Interviewer: The target is the hemerythrin HHE cation-binding protein from Cyanobacteriota: MTDTTNIATKLADLQLFQNVLIESEQTLIKETSDDTIRERLEKILNQDRENLSDIQKAVAKLGTNADARSVSQAHAEKVKEMMSGSELTLFDKFFEFELLKHQQTMSGLVLHKAAQSLDDDLQDAMEPLNKVNFENRAHQEILKGVLYFAGTRELAGVEPDMGLWASVEQGIAALKGAVGSATSSS

The starting minibinder is: SREEKRREVLRIFRELLPAAIALIEELKEKIRERVGDDDNDPDAQFALSSFVSFSVPFLSDFLIQGLPR

The predicted pose of the binder on its target:
Amino acid sequence: MTDTTNIATKLADLQLFQNVLIESEQTLIKETSDDTIRERLEKILNQDRENLSDIQKAVAKLGTNADARSVSQAHAEKVKEMMSGSELTLFDKFFEFELLKHQQTMSGLVLHKAAQSLDDDLQDAMEPLNKVNFENRAHQEILKGVLYFAGTRELAGVEPDMGLWASVEQGIAALKGAVGSATSSS
Amino acid sequence: SREEKRREVLRIFRELLPAAIALIEELKEKIRERVGDDDNDPDAQFALSSFVSFSVPFLSDFLIQGLPR
């Protein structure tokens, strides 16, 4: 008898934090005065809304209801307070957001692999997370650029050259496309 | 079969690795076009290092999600 409670609970945590990501992105978009950074965040927000939909598909496929853990709910509330408050600088808020994105990436990968290790039905239910996990990893790389740009301005007072970072983003998109083509051409 | 899936995932990975290397070389060329031979340009160092360090975890995630038990 496979106990799906741990999978369902972790998935509920993932959904909880996905909503926190979306809320945080809206706040950061509103607070940033840099159009280049805002544009990147808007793309991530749109993709995170799609990722929420994919997570919800996994929840529906799993069929077992669970609440997010109380410690996860407390953590989510703390993140919301940090993002909505005025104690953190904008750079600090970008930093905390990237940390949450990293947590989301690792949680999604672990969840997908754990389900795969248990049985085929759980693997099938978690399949929508495949795209989510690749997107989150790509988002982390984009956010590394945001941190570099915002941090260089704040800590050193120097304007970094954003043009080379655009080339990095083109490479990210191309590698994502190659993975997509390779996995769909069976 | 499990062995067939494993072979397919590894075959795809072997195709993706050269693609990632090619993208790294394209980025190096774009860096050279923009900043020449300035090895100390901090934006160029960050861009190249960042993409290289991204490509490995990204392809590793493909293996993690694709390889069967």

Designer: All structures and outcomes here are computed predictions, not measurements.

Interviewer: The first trial is Q45→R, in the binder's second helix, where the glutamine has no consistent contact with the target. Does it make the predicted association less stable?

Designer: Yes, far less stable. The binder can no longer be placed on the target with confidence, which the contacts don't explain. The starting design remains the running best.

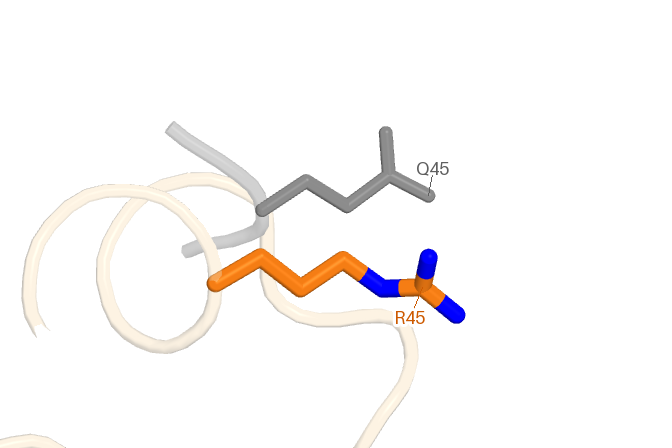
Q45→R is shown with the old side chain gray and the new one orange; target residues, blue in close-ups, are too distant to appear. In every panel, a dashed line is a polar contact in that particular model; the text goes by what most predictions agree on, which may be fewer bonds.

Interviewer: In the same helix, F46 rests against the target's K144, G145, Y148 and W165. Is predicted binding better after F46→E, or not?

Designer: Not. It's far worse, and no reliable bound arrangement emerges. A charged carboxylate is probably a poor substitute for a ring against this largely aromatic patch. F46 stays.

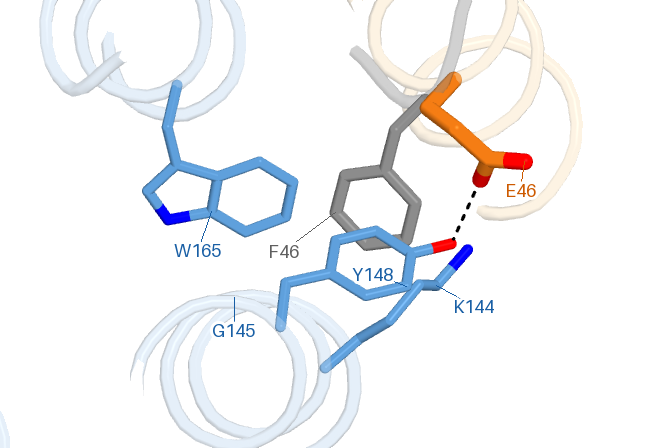
F46→E is shown with target residues K144, G145, Y148 and W165.

Interviewer: A19, in the binder's first helix, makes no regular target contact. What happens to binding in the A19→L variant?

Designer: It is predicted to go up. Leucine reaches the target's L175, and binder D61 gains contact with target F134. The longer nonpolar side chain probably fills space that alanine leaves empty. This becomes the running best.

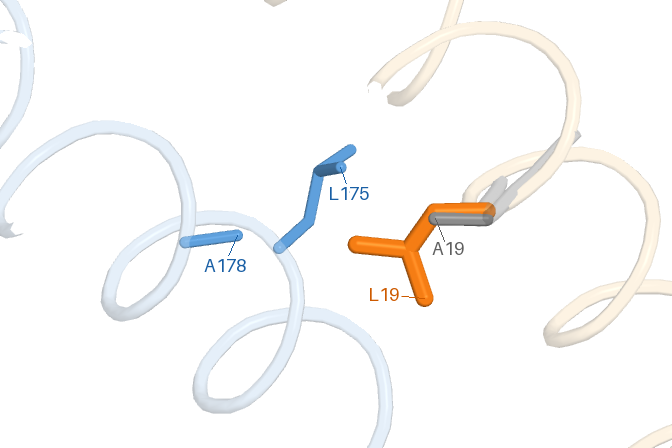
A19→L is shown with target residues L175 and A178.

Interviewer: Binder R34, also in the first helix, forms a salt bridge with target D161 and lies against G163 and L164. Is the effect of R34→S on modelled affinity positive, negative, or null?

Designer: Negative. Serine only grazes the target's L164, and a hydrogen bond to target K144 shifts from binder S53 to S50. Losing arginine's reach and charge is the likely cost, so R34 stays.

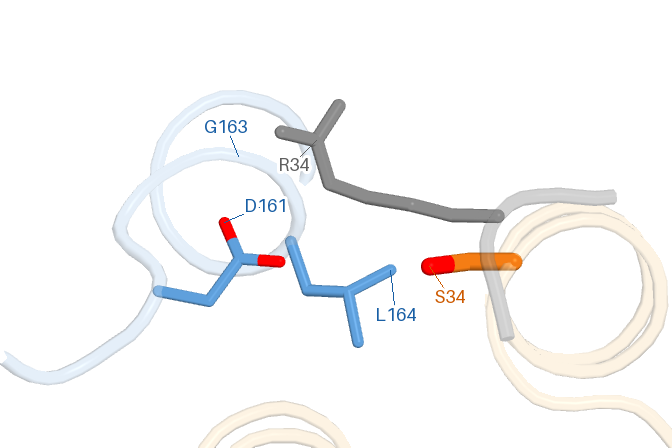
R34→S is shown with target residues D161, G163 and L164.

Interviewer: Back to binder F46, on the target's K144, G145, Y148 and W165. Does F46→L make the computed association less stable?

Designer: Yes, it becomes less stable. Leucine keeps the target's Y148 and W165 but loses K144 and G145, and contacts with target P160 and V168 disappear elsewhere. Being nonpolar seems insufficient here without the ring's broad face. Phenylalanine is kept.

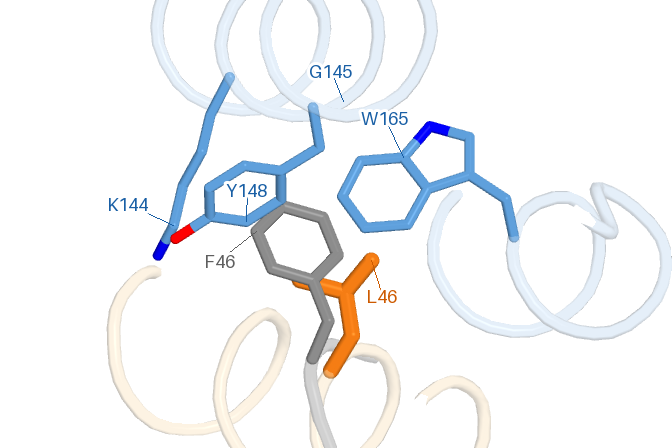
F46→L is shown with target residues K144, G145, Y148 and W165.

Interviewer: In the binder's first helix, L16 touches target A178 and V179, while R34 pairs with target D161. Is predicted binding better after L16→M and R34→H together, or not?

Designer: Not. It's worse, and both are dropped. Methionine adds target L175 to leucine's contacts. Histidine still touches target G163 and L164, but offers D161 a hydrogen bond instead of a salt bridge. Losing that charge pair would fit the serine result, though neither replacement is isolated here.

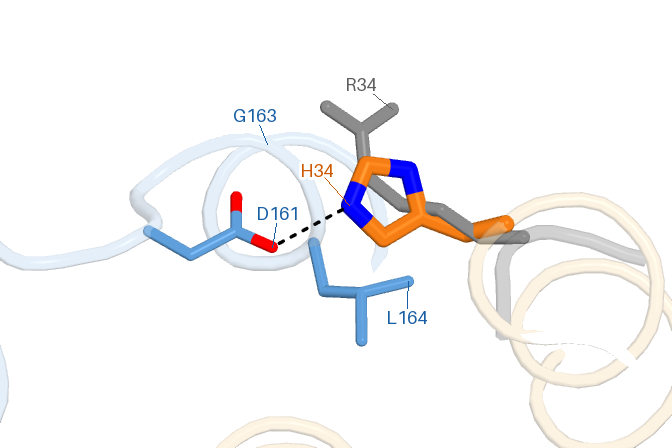
R34→H is shown with target residues D161, G163 and L164.

Interviewer: In the running best, L59 on the second helix touches target L175. What happens to binding in the L59→F variant?

Designer: It is expected to fall sharply. Phenylalanine finds no lasting target contact. Binder F51 and F54 now meet target L175, while binder F58, D61 and F62 lose target R137, F134 and T183, respectively. The bulkier ring may change how the helix sits. L59 stays.

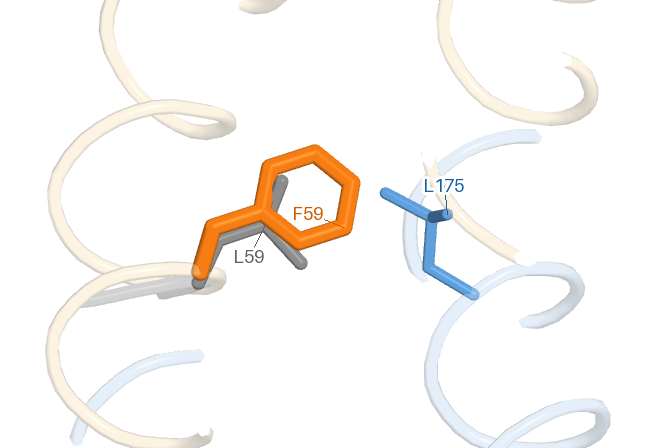
L59→F is shown with target residue L175.

Interviewer: G66, at the end of the binder's second helix, has no persistent target contact. Is the effect of G66→M on predicted affinity positive, negative, or null?

Designer: Positive. Methionine reaches target T183 and binder R69 gains target Q116, although binder D61 loses target F134. The side chain probably extends the interface, and methionine also favors a helix more than glycine does. It joins L19 in the running best.

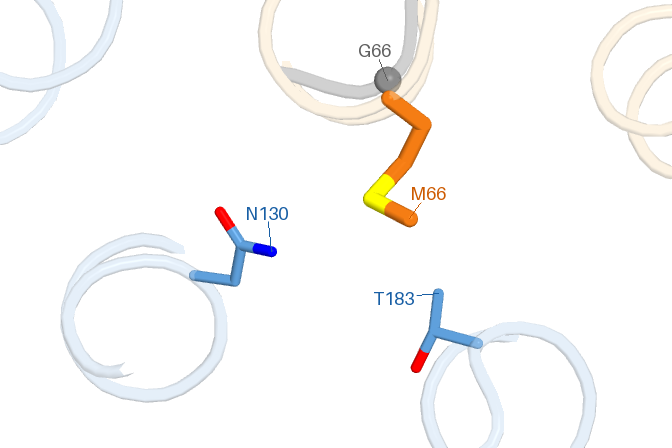
G66→M is shown with target residues N130 and T183.

Interviewer: L27, in the binder's first helix, lies against target S167 and V168. Does L27→I make the modelled association less stable?

Designer: No, stability is about the same. Isoleucine keeps the target's S167 and loses V168, suggesting that this particular contact matters little. The running best keeps leucine.

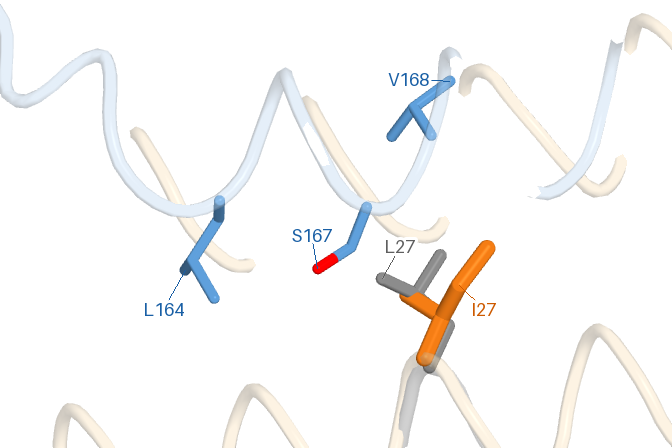
L27→I is shown with target residues L164, S167 and V168.

Interviewer: R69, in the binder's tail, touches target Q116. Is predicted binding better after R69→W, or not?

Designer: Not. It's worse, even though tryptophan spreads across the target's K113, Q116 and S117. Elsewhere, the backbone of binder I64 gains a hydrogen bond to target K113, while that of binder P42 loses one to target Y148. This polar edge may suit a flexible, charged side chain better. R69 stays.

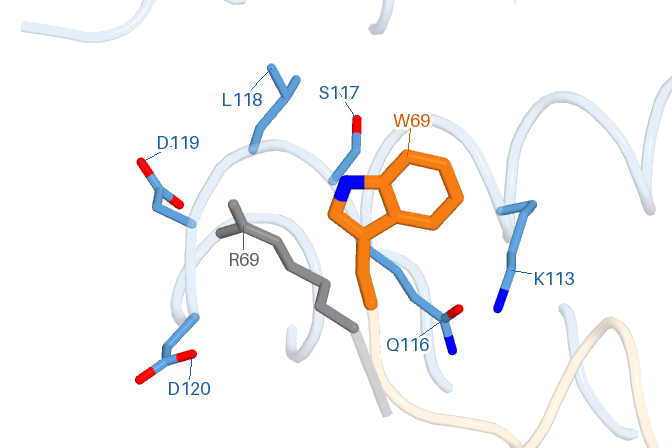
R69→W is shown with target residues K113, Q116, S117, L118, D119 and D120.

Interviewer: Binder L16 meets target A178 and V179, and binder F46 covers the target patch around Y148 and W165. What happens to binding with both L16→Q and F46→L?

Designer: It is predicted to go down. Glutamine retains only target V179, leucine touches target Y148 and F149, and binder P42 and D43 lose their hydrogen bonds to Y148. F46→L is already unfavorable alone, so glutamine's share is unknown. Neither is carried forward.

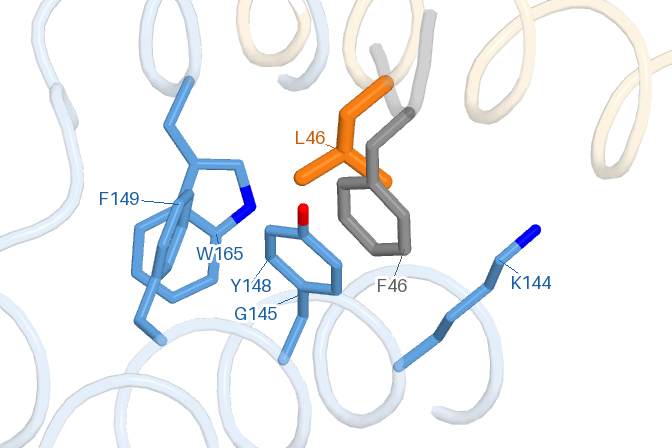
F46→L is shown with target residues K144, G145, Y148, F149 and W165.

Interviewer: R2, at the start of the binder's first helix, makes a salt bridge with target D120. Is the effect of R2→Y on computed affinity positive, negative, or null?

Designer: Negative. Tyrosine has no settled partner on the target, and a neutral ring presumably cannot replace the attraction between opposite charges. R2 stays.

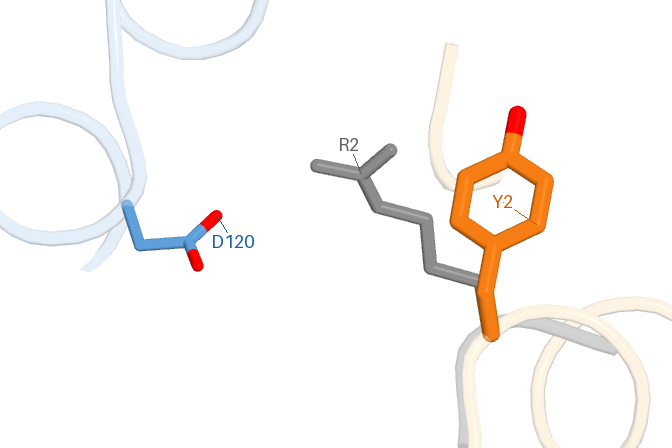
R2→Y is shown with target residue D120.

Interviewer: On the binder's second helix, F51 touches target V168, G171 and I172, and binder P57 touches target R137. Do F51→H and P57→E together make the predicted association less stable?

Designer: No, stability is about the same. Histidine keeps the target's V168 and G171 but loses I172, while glutamate forms a salt bridge with R137. A gain may offset a loss, or both may matter little. The running best is unchanged.

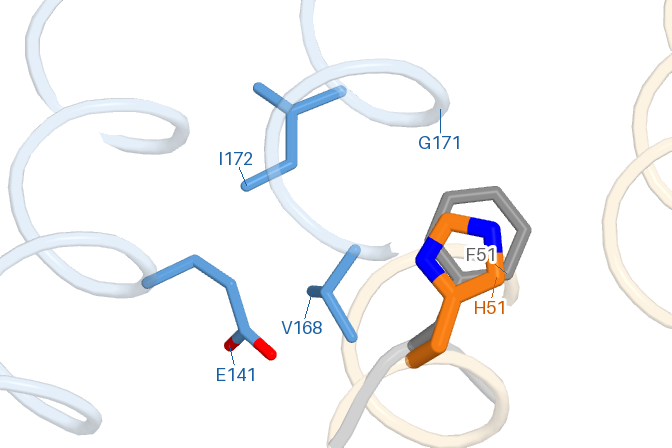
F51→H is shown with target residues E141, V168, G171 and I172.

Interviewer: Starting from those same contacts of binder F51 and P57, is predicted binding better after F51→L with P57→R, or not?

Designer: Better, yes. Leucine touches only target G171, and arginine lies against target R137 despite their like charges, so these contacts don't explain the gain. Elsewhere, binder F54 adds target A138 and L175, and the backbone of binder I64 hydrogen-bonds to target K113. Removing proline might help the helix settle, but the previous pair also removes it without a net gain. Both replacements enter the running best, and neither can be credited alone.

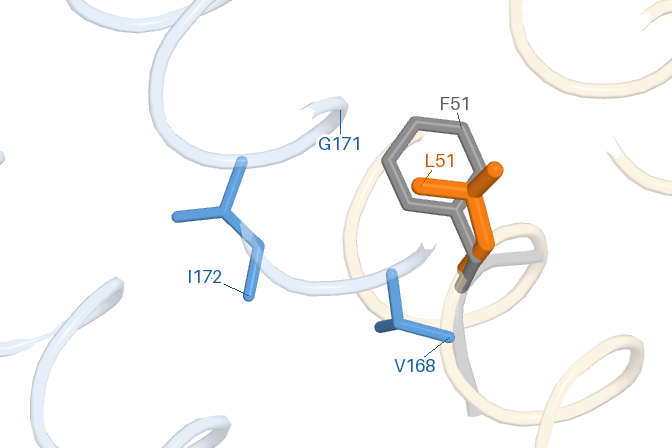
F51→L is shown with target residues V168, G171 and I172.

Interviewer: S50, in the binder's second helix, sits against target W165. What happens to binding in the S50→R variant?

Designer: It is expected to stay put. Arginine keeps that contact and forms a salt bridge with target E141, but also lies against the target's positively charged K144. Attraction and repulsion may roughly cancel. S50 stays.

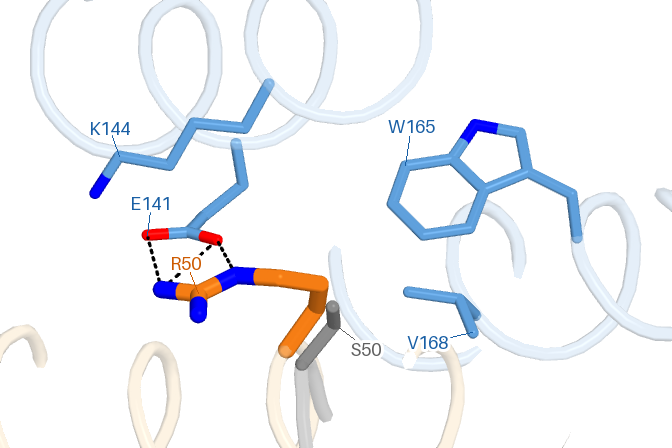
S50→R is shown with target residues E141, K144, W165 and V168.

Interviewer: Which design is best overall?

Designer: The one carrying A19→L, F51→L, P57→R and G66→M, which has a confidently modelled interface and is predicted to bind far better than the start: SREEKRREVLRIFRELLPLAIALIEELKEKIRERVGDDDNDPDAQFALSSLVSFSVRFLSDFLIQMLPR

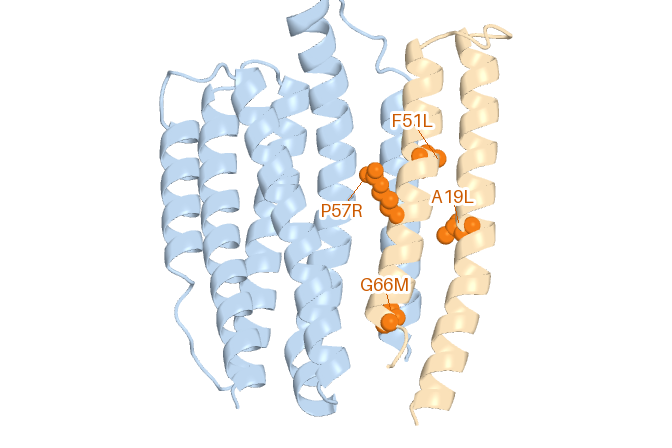
The whole final complex is shown with the target pale blue, the binder pale orange and the side chains that differ from the start as orange spheres.

Interviewer: What does this target want from a binder?

Designer: The predictions favor nonpolar side chains along the target's helices: phenylalanine at binder position 46 against target Y148 and W165, leucine at binder position 19 against target L175, and methionine at binder position 66 against target T183. Binder F54 and F58 also make broad contacts, though no trial tests them. Flanking this surface, arginines at binder positions 2 and 34 are favored, pairing with the target's loop residues D120 and D161. Binder L51 and R57 are favored as a pair.

On the binder, the predictions argue against glutamate or leucine at 46, arginine at 45, phenylalanine in place of L59, tryptophan in place of R69, and giving up either flanking salt bridge. An added contact or charge pair does not by itself ensure better predicted binding.